Student: My target is an XRE family transcriptional regulator from Spirosomataceae, possibly just one domain of it.

Target sequence: MKPIEQIRSELRPIRSEATYREYLGIIDELVDCAENSPEEDVLELVSILVENYEAKHYPIEAPDPLEAIKIRMEEQGLRRKDMIDYFGSASRVSEVLNRKRPLTLEMIRKIHKGLGISAETLIAV

Starting minibinder: RRRREERERDERLLERFIEYLSKRNPDFDDEEVEFAREAFRELYDLNTRDRRRALRRLRYQAAKRFGSRRGIKAIKLIKQFFNTYPPKFQ

Modelled complex:
Amino acid sequence: MKPIEQIRSELRPIRSEATYREYLGIIDELVDCAENSPEEDVLELVSILVENYEAKHYPIEAPDPLEAIKIRMEEQGLRRKDMIDYFGSASRVSEVLNRKRPLTLEMIRKIHKGLGISAETLIAV
Amino acid sequence: RRRREERERDERLLERFIEYLSKRNPDFDDEEVEFAREAFRELYDLNTRDRRRALRRLRYQAAKRFGSRRGIKAIKLIKQFFNTYPPKFQ
Repeated sequence: MKPIEQIRSELRPIRSEATYREYLGIIDELVDCAENSPEEDVLELVSILVENYEAKHYPIEAPDPLEAIKIRMEEQGLRRKDMIDYFGSASRVSEVLNRKRPLTLEMIRKIHKGLGISAETLIAV
Repeated sequence: RRRREERERDERLLERFIEYLSKRNPDFDDEEVEFAREAFRELYDLNTRDRRRALRRLRYQAAKRFGSRRGIKAIKLIKQFFNTYPPKFQ
């Protein structure tokens, strides 16, 4: 492995697949480094560059918030009647879960707090 | 009783993760699915710091074994799933 300061000085925006793969290799070499070391700083910088490239070139579909809610309900043994406090009414539970009505911010806040589903997931479209 | 309930929950969550992965990656073969299953199990019980480190290593392994497009998609879906279901330990 090159000296860590040389690696740091040579970091550039990733503009090719070859550079991307090279930087993945740097992450692999540094992943077990000591906390608060110069190596950890470089690991975090390279990770930011890699993640930026991946966001542009290897996108995935946004999470499906209703699928996430349904999965959490099954995991916790929650029935639709148990969801009334989150959605407001039995008819609202049915409408939202059948995709007939969108999640509101109030619903998202309650579900995030009560079910532990991330706000990022719940606001995805 | 509590240990049994927790184990049953963990198995249901793994099953849901595999369904989630298969829905978004319908052309994954058995090797790719098994990689994702093993990755899920490794990550599930880790705290946030150790999970971040493991995900970085798994990213490299996935790209090396399966290519950047398919391997990175699997890793991103694992991260997306954990944002939906925070692991037992934060």

How does this design sit?

Tutor: Binder helix 3 lies along the target from Leu24 to Glu54. Helix 4 runs past target Tyr58 and Ile60 toward Thr121, while helix 1 meets target Glu67, Ile71 and Glu74. Both the structures and the verdicts on whether binding rises, falls or holds come from computation, not measurement.

Student: Binder Lys76 hydrogen-bonds to the target backbone at Glu54 and Tyr58 and rests against Ile60. What consequence does p.Lys76Tyr have?

Tutor: Predicted binding becomes far weaker, and no reliable pose emerges. A rigid ring probably cannot reach those backbone carbonyls as lysine does.

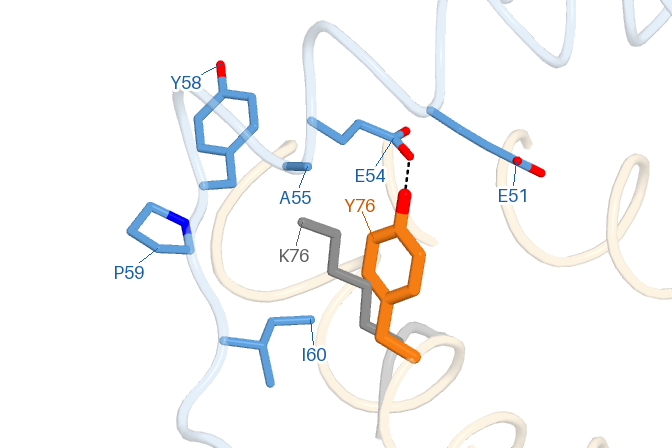
The p.Lys76Tyr site near target Glu54, Tyr58 and Ile60, with the old side chain gray, the new one orange and target residues blue. Only one of the repeated predictions is pictured each time, with dashes for its possible hydrogen bonds; the description keeps to bonds found in a majority of the models.

Student: What's the likely effect of p.Arg59Lys + p.Lys73Glu + p.Lys76Leu + p.Gln80Tyr? Arg59 pairs with target Glu51 and Glu54 and touches Leu24. The others all touch target Ile60, and Lys76 and Gln80 also bond to its neighboring backbone.

Tutor: Likely a loss in binding. Lys59 keeps only target Glu54, Glu73 shifts to Tyr58, and Leu76 and Tyr80 make no backbone bonds. Any of these could contribute.

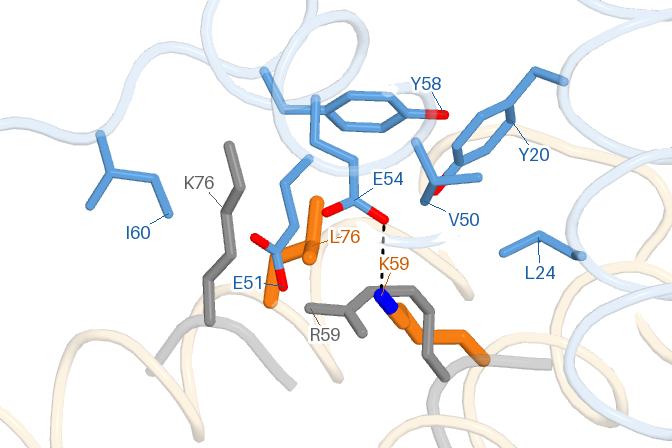
p.Arg59Lys and p.Lys76Leu among target Leu24, Glu51, Glu54, Tyr58 and Ile60.

Student: Gln80 lies against target Ile60 and Pro63 and bonds to the Glu61 backbone. Is binding lost with p.Gln80Arg alone?

Tutor: Yes, predicted binding declines. Arginine keeps those contacts and adds target Ala62, so the contacts don't explain the drop.

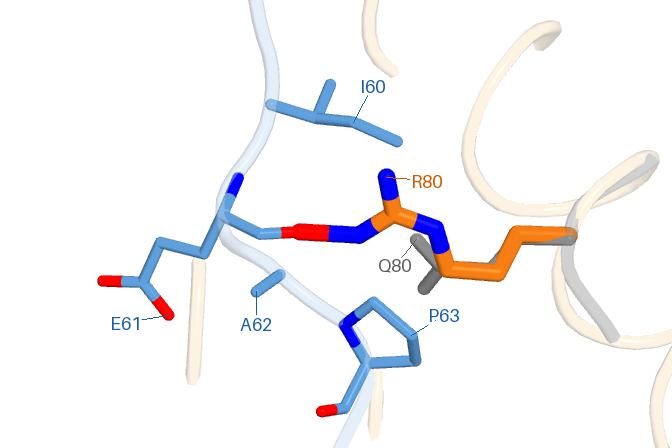
p.Gln80Arg beside target Ile60, Glu61, Ala62 and Pro63.

Student: Would p.Arg59Tyr disrupt binding, given Arg59's contacts with target Leu24, Glu51 and Glu54?

Tutor: Yes, modelled binding is badly disrupted, with no dependable pose. Tyrosine cannot form salt bridges, which this acidic patch seems to need.

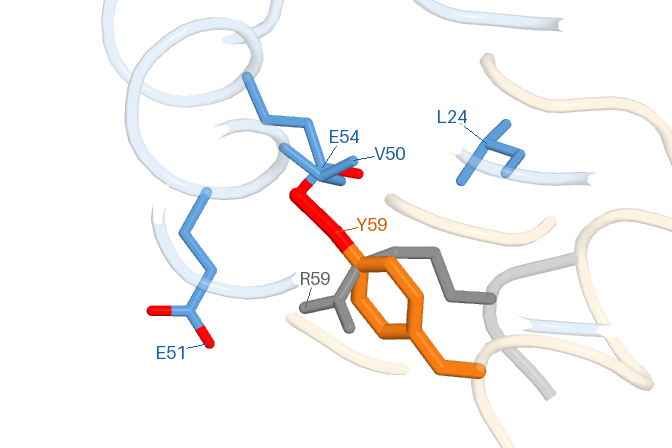
The p.Arg59Tyr site near target Leu24, Glu51 and Glu54.

Student: Lys23 pairs with target Glu67, and Asn83's backbone bonds to target Ser118. Does the binder attach better after p.Lys23Tyr + p.Asn83Gln?

Tutor: No, it is expected to attach less well. Tyr23 only grazes target Asp64, and Gln83 grazes Arg72. The lost salt bridge or hydrogen bond could be responsible.

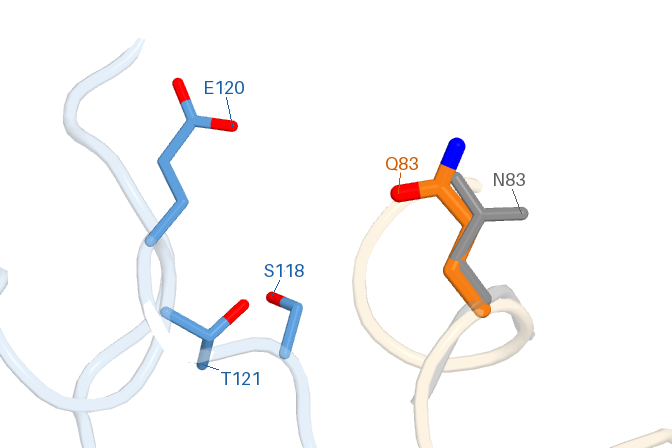
p.Asn83Gln with target Ser118, Glu120 and Thr121.

Student: Is p.Lys76Phe + p.Lys79Asn + p.Thr84Gln + p.Tyr85Gln stronger than the current lead, still the starting design? On the target, Lys76 holds the backbone, Lys79 brushes Glu51, Thr84 bonds to Thr121, and Tyr85 covers Ile71 and Arg72.

Tutor: No, far weaker in the prediction, without a trustworthy pose. The ring at 76 echoes the tyrosine variant, though it isn't isolated here.

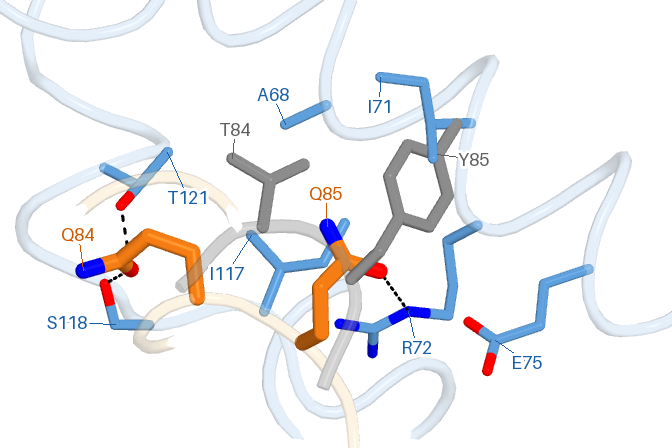
The p.Thr84Gln and p.Tyr85Gln sites near target Ile71, Arg72 and Thr121.

Student: What does p.Leu77Val + p.Asn83Thr + p.Thr84Asn + p.Pro86Asn do? Leu77 brushes target Ile60, Asn83 bonds to Ser118, Thr84 bonds to Thr121, and Pro86 skims Arg72 and Gly116.

Tutor: Predicted binding is essentially unchanged, so the lead stays. Thr83 loses contact, but Val77 meets target Ile60, Asn84 retains Thr121, and binder Tyr85 and Pro87 gain contacts with target Arg72. The Ser118 bond seems dispensable, or compensated.

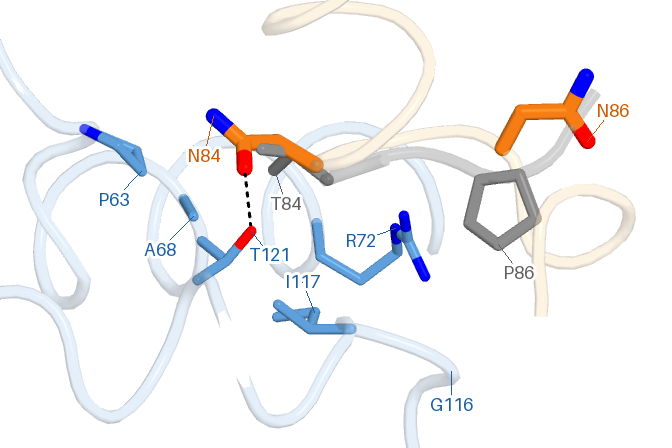
p.Thr84Asn and p.Pro86Asn near target Arg72, Gly116 and Thr121.

Student: What's the likely effect of p.Lys23Gly + p.Asn83Tyr, at the residues that engage target Glu67 and Ser118?

Tutor: Likely a large loss, with no convincing pose. Glycine removes the charge and may loosen helix 1. Since a variant with Thr83 is tolerated, I suspect position 23, but bulky Tyr83 could also matter.

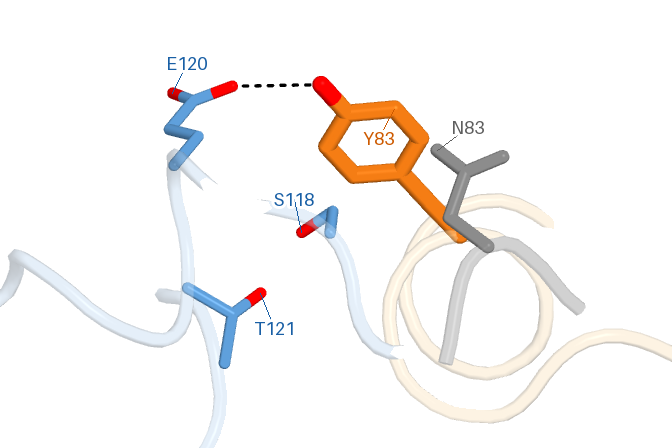
The p.Asn83Tyr site near target Ser118, Glu120 and Thr121.

Student: Is binding lost with p.Asn25Pro + p.Lys76Arg? Asn25 has no steady partner, while Lys76 bonds to the target backbone at Glu54 and Tyr58.

Tutor: No, a gain is predicted, and this becomes the current lead. Pro25 meets target Glu61. Arg76 keeps the Tyr58 bond and lies against Glu54, Ala55 and Ile60, while binder Lys73 gains a bond to the target's Pro59 backbone. Arginine remains a long, positive donor and proline may stiffen its loop, so either could help.

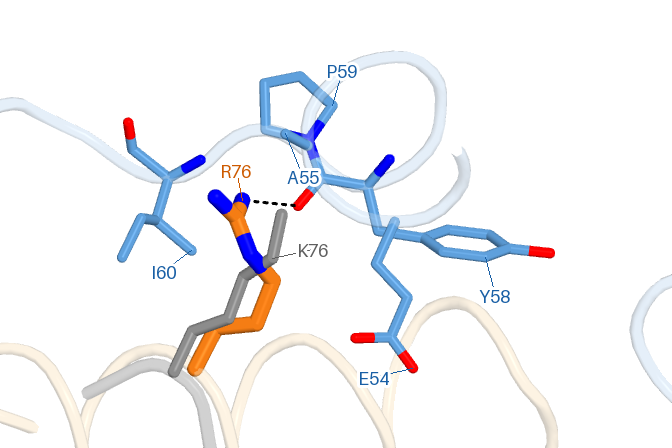
p.Lys76Arg among target Glu54, Ala55, Tyr58 and Ile60.

Student: Would p.Arg57Leu + p.Lys88Arg disrupt binding? Arg57 now touches target Val31 and pairs with Asp32, and Lys88 brushes target Glu75.

Tutor: Yes, computed binding falls sharply. Leu57 keeps Val31 but cannot pair with Asp32, and Arg88 has no lasting contact. The missing salt bridge is a plausible cause, though not isolated.

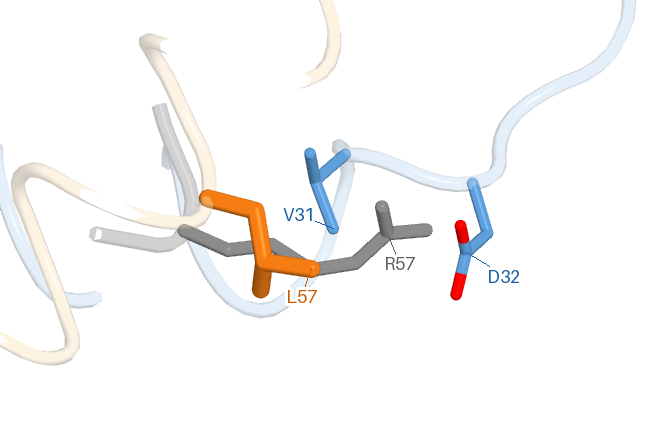
p.Arg57Leu beside target Val31 and Asp32.

Student: Ser68 bonds to target Glu17 and Arg21, and Lys73 lies along target Tyr58 to Ile60, bonding to Pro59. Does p.Ser68Ile + p.Lys73Ile attach better?

Tutor: No, about as before in the model, so neither is kept. Ile68 nestles against target Tyr20, Arg21 and Tyr58, while Ile73 hardly reaches the target. New packing may offset the lost hydrogen bonds.

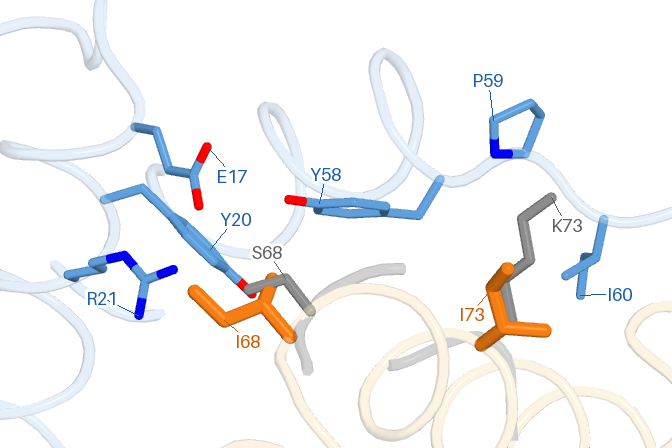
p.Ser68Ile and p.Lys73Ile near target Glu17, Tyr20, Arg21, Tyr58 and Ile60.

Student: Arg56 rests on target Ile27 and Leu43 and bonds to Ser47. Is the p.Arg56Leu variant stronger than the current lead?

Tutor: Yes, it is predicted to be stronger and becomes the lead. Leu56 keeps Ile27 and Leu43 without the hydrogen bond, and binder Arg53 settles against target Val31 and Leu43. This greasy patch probably suits a hydrocarbon better than a charge.

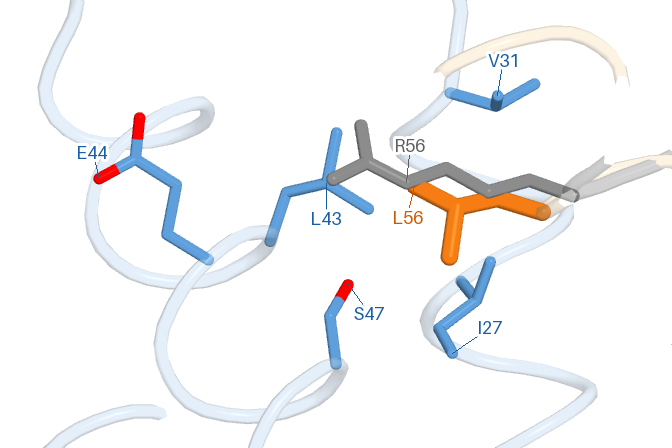
p.Arg56Leu among target Ile27, Val31, Leu43 and Ser47.

Student: What follows from p.Arg69Trp + p.Gln80Ile? Arg69 leans on target Tyr58, and Gln80 still contacts Ile60, Glu61 and Pro63.

Tutor: Expected binding becomes far weaker. Both new residues retain the packing, but Ile80 cannot bond to the Glu61 backbone. That may contribute, as may losing the charge at 69.

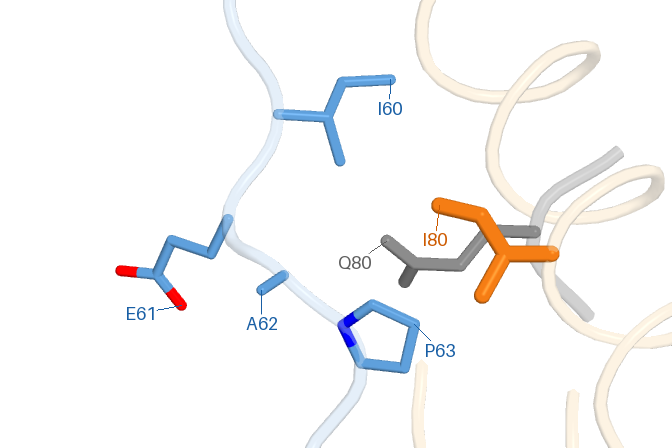
p.Gln80Ile beside target Ile60, Glu61 and Pro63.

Student: What's the likely effect of p.Arg59Asn + p.Gln80Tyr? Arg59 bridges target Glu51 and Glu54, and Gln80 bonds to target Glu61.

Tutor: Likely a large loss. Asn59 only hydrogen-bonds to Glu54, and Tyr80 touches only target Pro63. Each position has already resisted a lone substitution, so both may contribute.

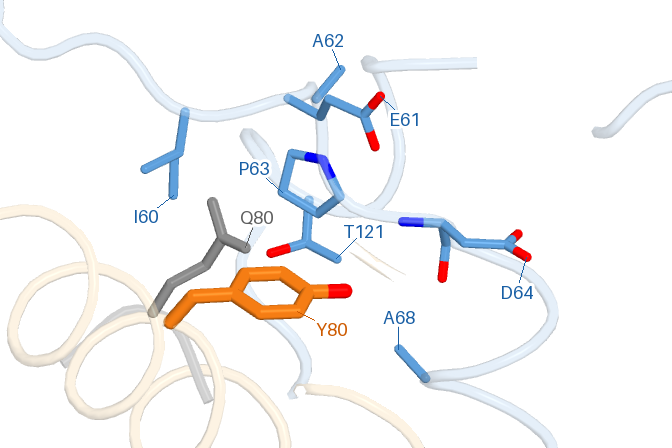
p.Gln80Tyr near target Ile60, Glu61 and Pro63.

Student: Tyr60 lies across target Leu24, Gly25 and Asp28. Is binding lost with p.Tyr60Arg?

Tutor: Yes, predicted binding declines steeply. Arg60 touches only Asp28. A flat ring probably covers the surface beside glycine better than a flexible charged chain, even with an acid nearby.

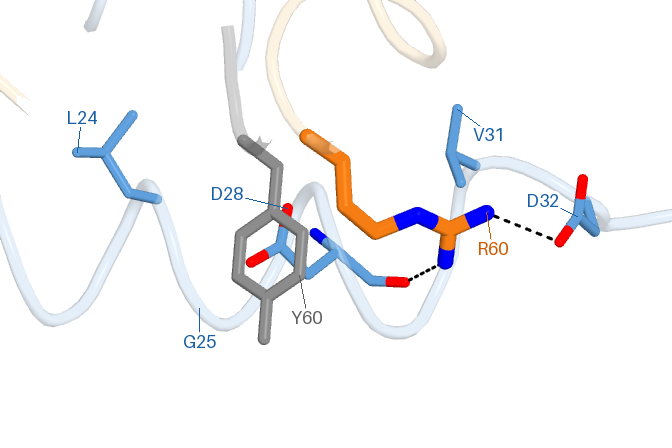
p.Tyr60Arg beside target Leu24, Gly25 and Asp28.

Student: Would p.Leu13Phe + p.Tyr20Phe + p.Arg57Lys + p.Pro86Glu disrupt binding? On the target, Leu13 grazes Ile71, Tyr20 touches Glu67, Arg57 engages Val31 and Asp32, and Pro86 skims Arg72.

Tutor: No, it enhances modelled binding, and all are carried forward. Phe13 lies against target Ile71 and Glu75, Lys57 preserves Val31 and the Asp32 salt bridge, and Phe20 and Glu86 make only glancing contact. The larger ring at 13 may help, but no substitution is isolated.

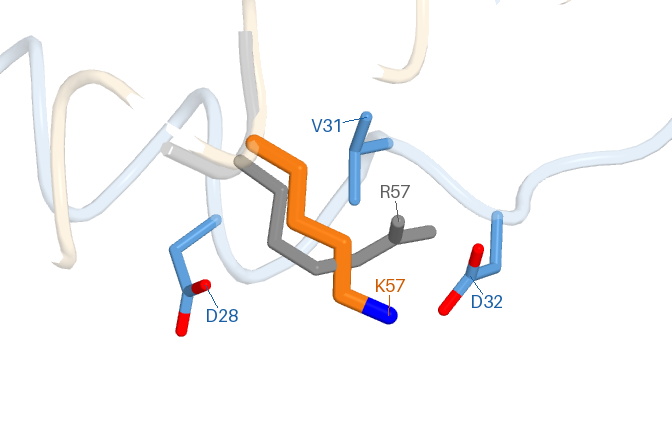
p.Arg57Lys beside target Asp28, Val31 and Asp32.

Student: Arg52 has no steady target partner. Does p.Arg52Lys attach better?

Tutor: No, about the same by prediction, so the lead stays. Lysine finds no partner either and keeps the charge, which probably explains it.

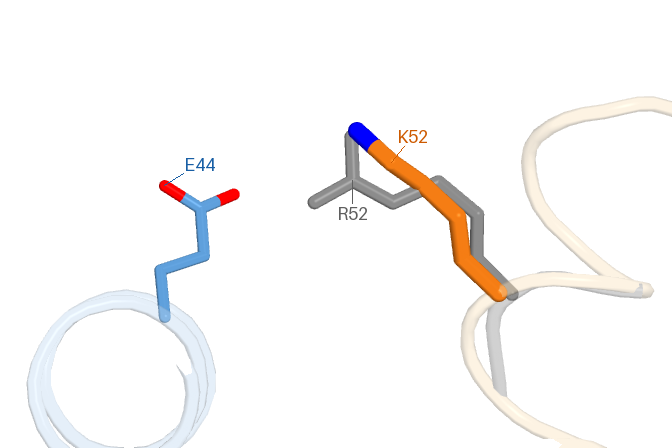
p.Arg52Lys with target Glu44.

Student: Is p.Phe13Lys + p.Pro25Asn + p.Arg52Lys + p.Lys88Trp stronger than the current lead? Phe13 covers target Ile71 and Glu75, Pro25 touches Glu61, Arg52 is free, and Lys88 now pairs with Glu75.

Tutor: No, it is computed to be weaker. Lys13 only brushes Glu75, and the others have no stable contact. Lys52 alone looks neutral, so the cost probably lies among the rest.

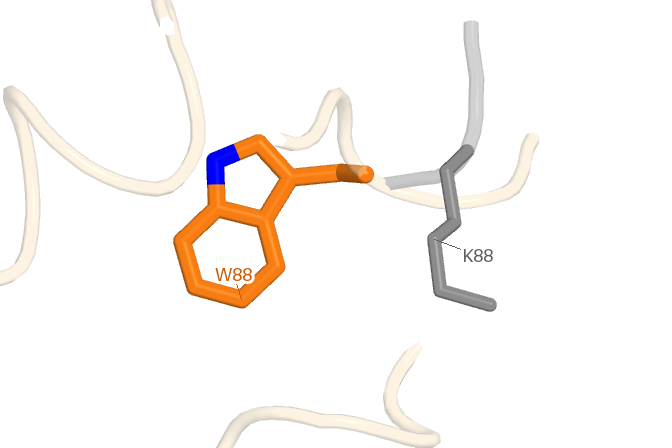
p.Lys88Trp, with the old binder laid onto the new pose and no target residue close enough to draw.

Student: What consequence does p.Arg12Trp + p.Phe13Ile + p.Arg24Lys + p.Phe81Lys have? Arg12 brushes target Glu74, Phe13 covers Ile71 and Glu75, Arg24 pairs with Glu67, and Phe81 grazes Ile71.

Tutor: Predicted binding becomes far weaker. Trp12 meets target Glu74 and Glu75, Lys24 switches to Glu61, and Lys81 pairs with Glu67, but Ile13 loses Ile71 and binder Lys88 loses its salt bridge. Lys81 may also disturb the binder's own packing, though the causes can't be separated.

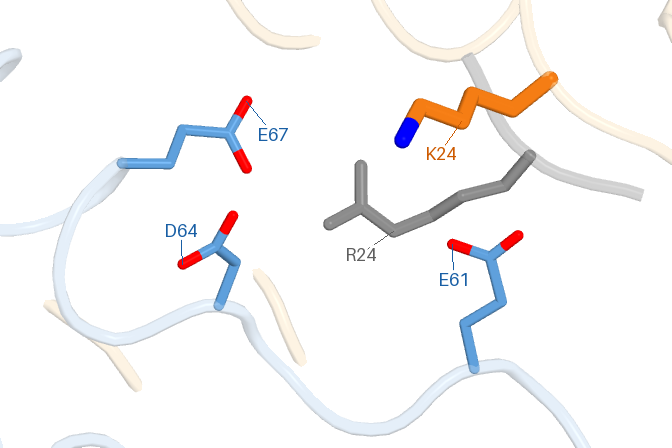
p.Arg24Lys with target Glu61, Asp64 and Glu67.

Student: Which design is best overall?

Tutor: The one carrying p.Leu13Phe + p.Tyr20Phe + p.Asn25Pro + p.Arg56Leu + p.Arg57Lys + p.Lys76Arg + p.Pro86Glu. It is predicted to bind far better than the start, with a confidently modelled interface.

Its sequence: RRRREERERDERFLERFIEFLSKRPPDFDDEEVEFAREAFRELYDLNTRDRRRALLKLRYQAAKRFGSRRGIKAIRLIKQFFNTYEPKFQ

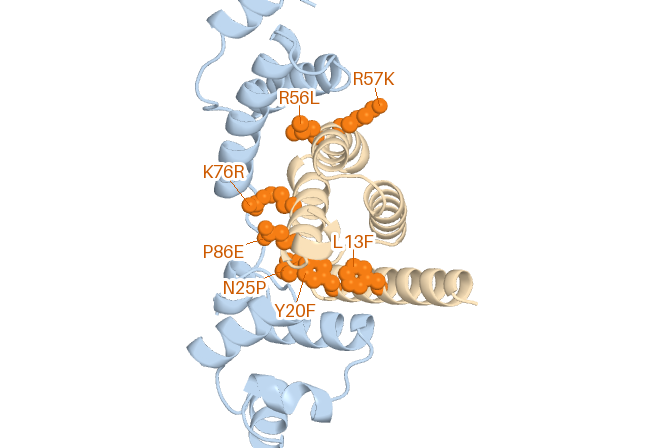
The whole final complex, with the target pale blue, the binder pale orange and side chains that differ from the start as orange spheres.

Student: What does this target want from a binder?

Tutor: The predictions favor positive charges facing its acids, with nonpolar side chains on the patches between. Single substitutions give the clearest support for Arg59 at target Glu51 and Glu54, Leu56 on Ile27 and Leu43, Tyr60 over Leu24 and Gly25, and Gln80 beside Ile60 to Pro63. Binder position 76 appears to need a long, positive donor for the target's Tyr58 backbone.

Combined variants suggest, less firmly, keeping a positive charge at binder 57 for target Asp32, Lys23 for Glu67, Lys88 for Glu75, Phe13 on Ile71, and Pro25 by Glu61. Binder positions 52, 68 and 73 look more forgiving.

The predictions argue against rings at binder 59 or 76, arginine at 56, 60 or 80, and assuming that extra contacts alone mean tighter binding.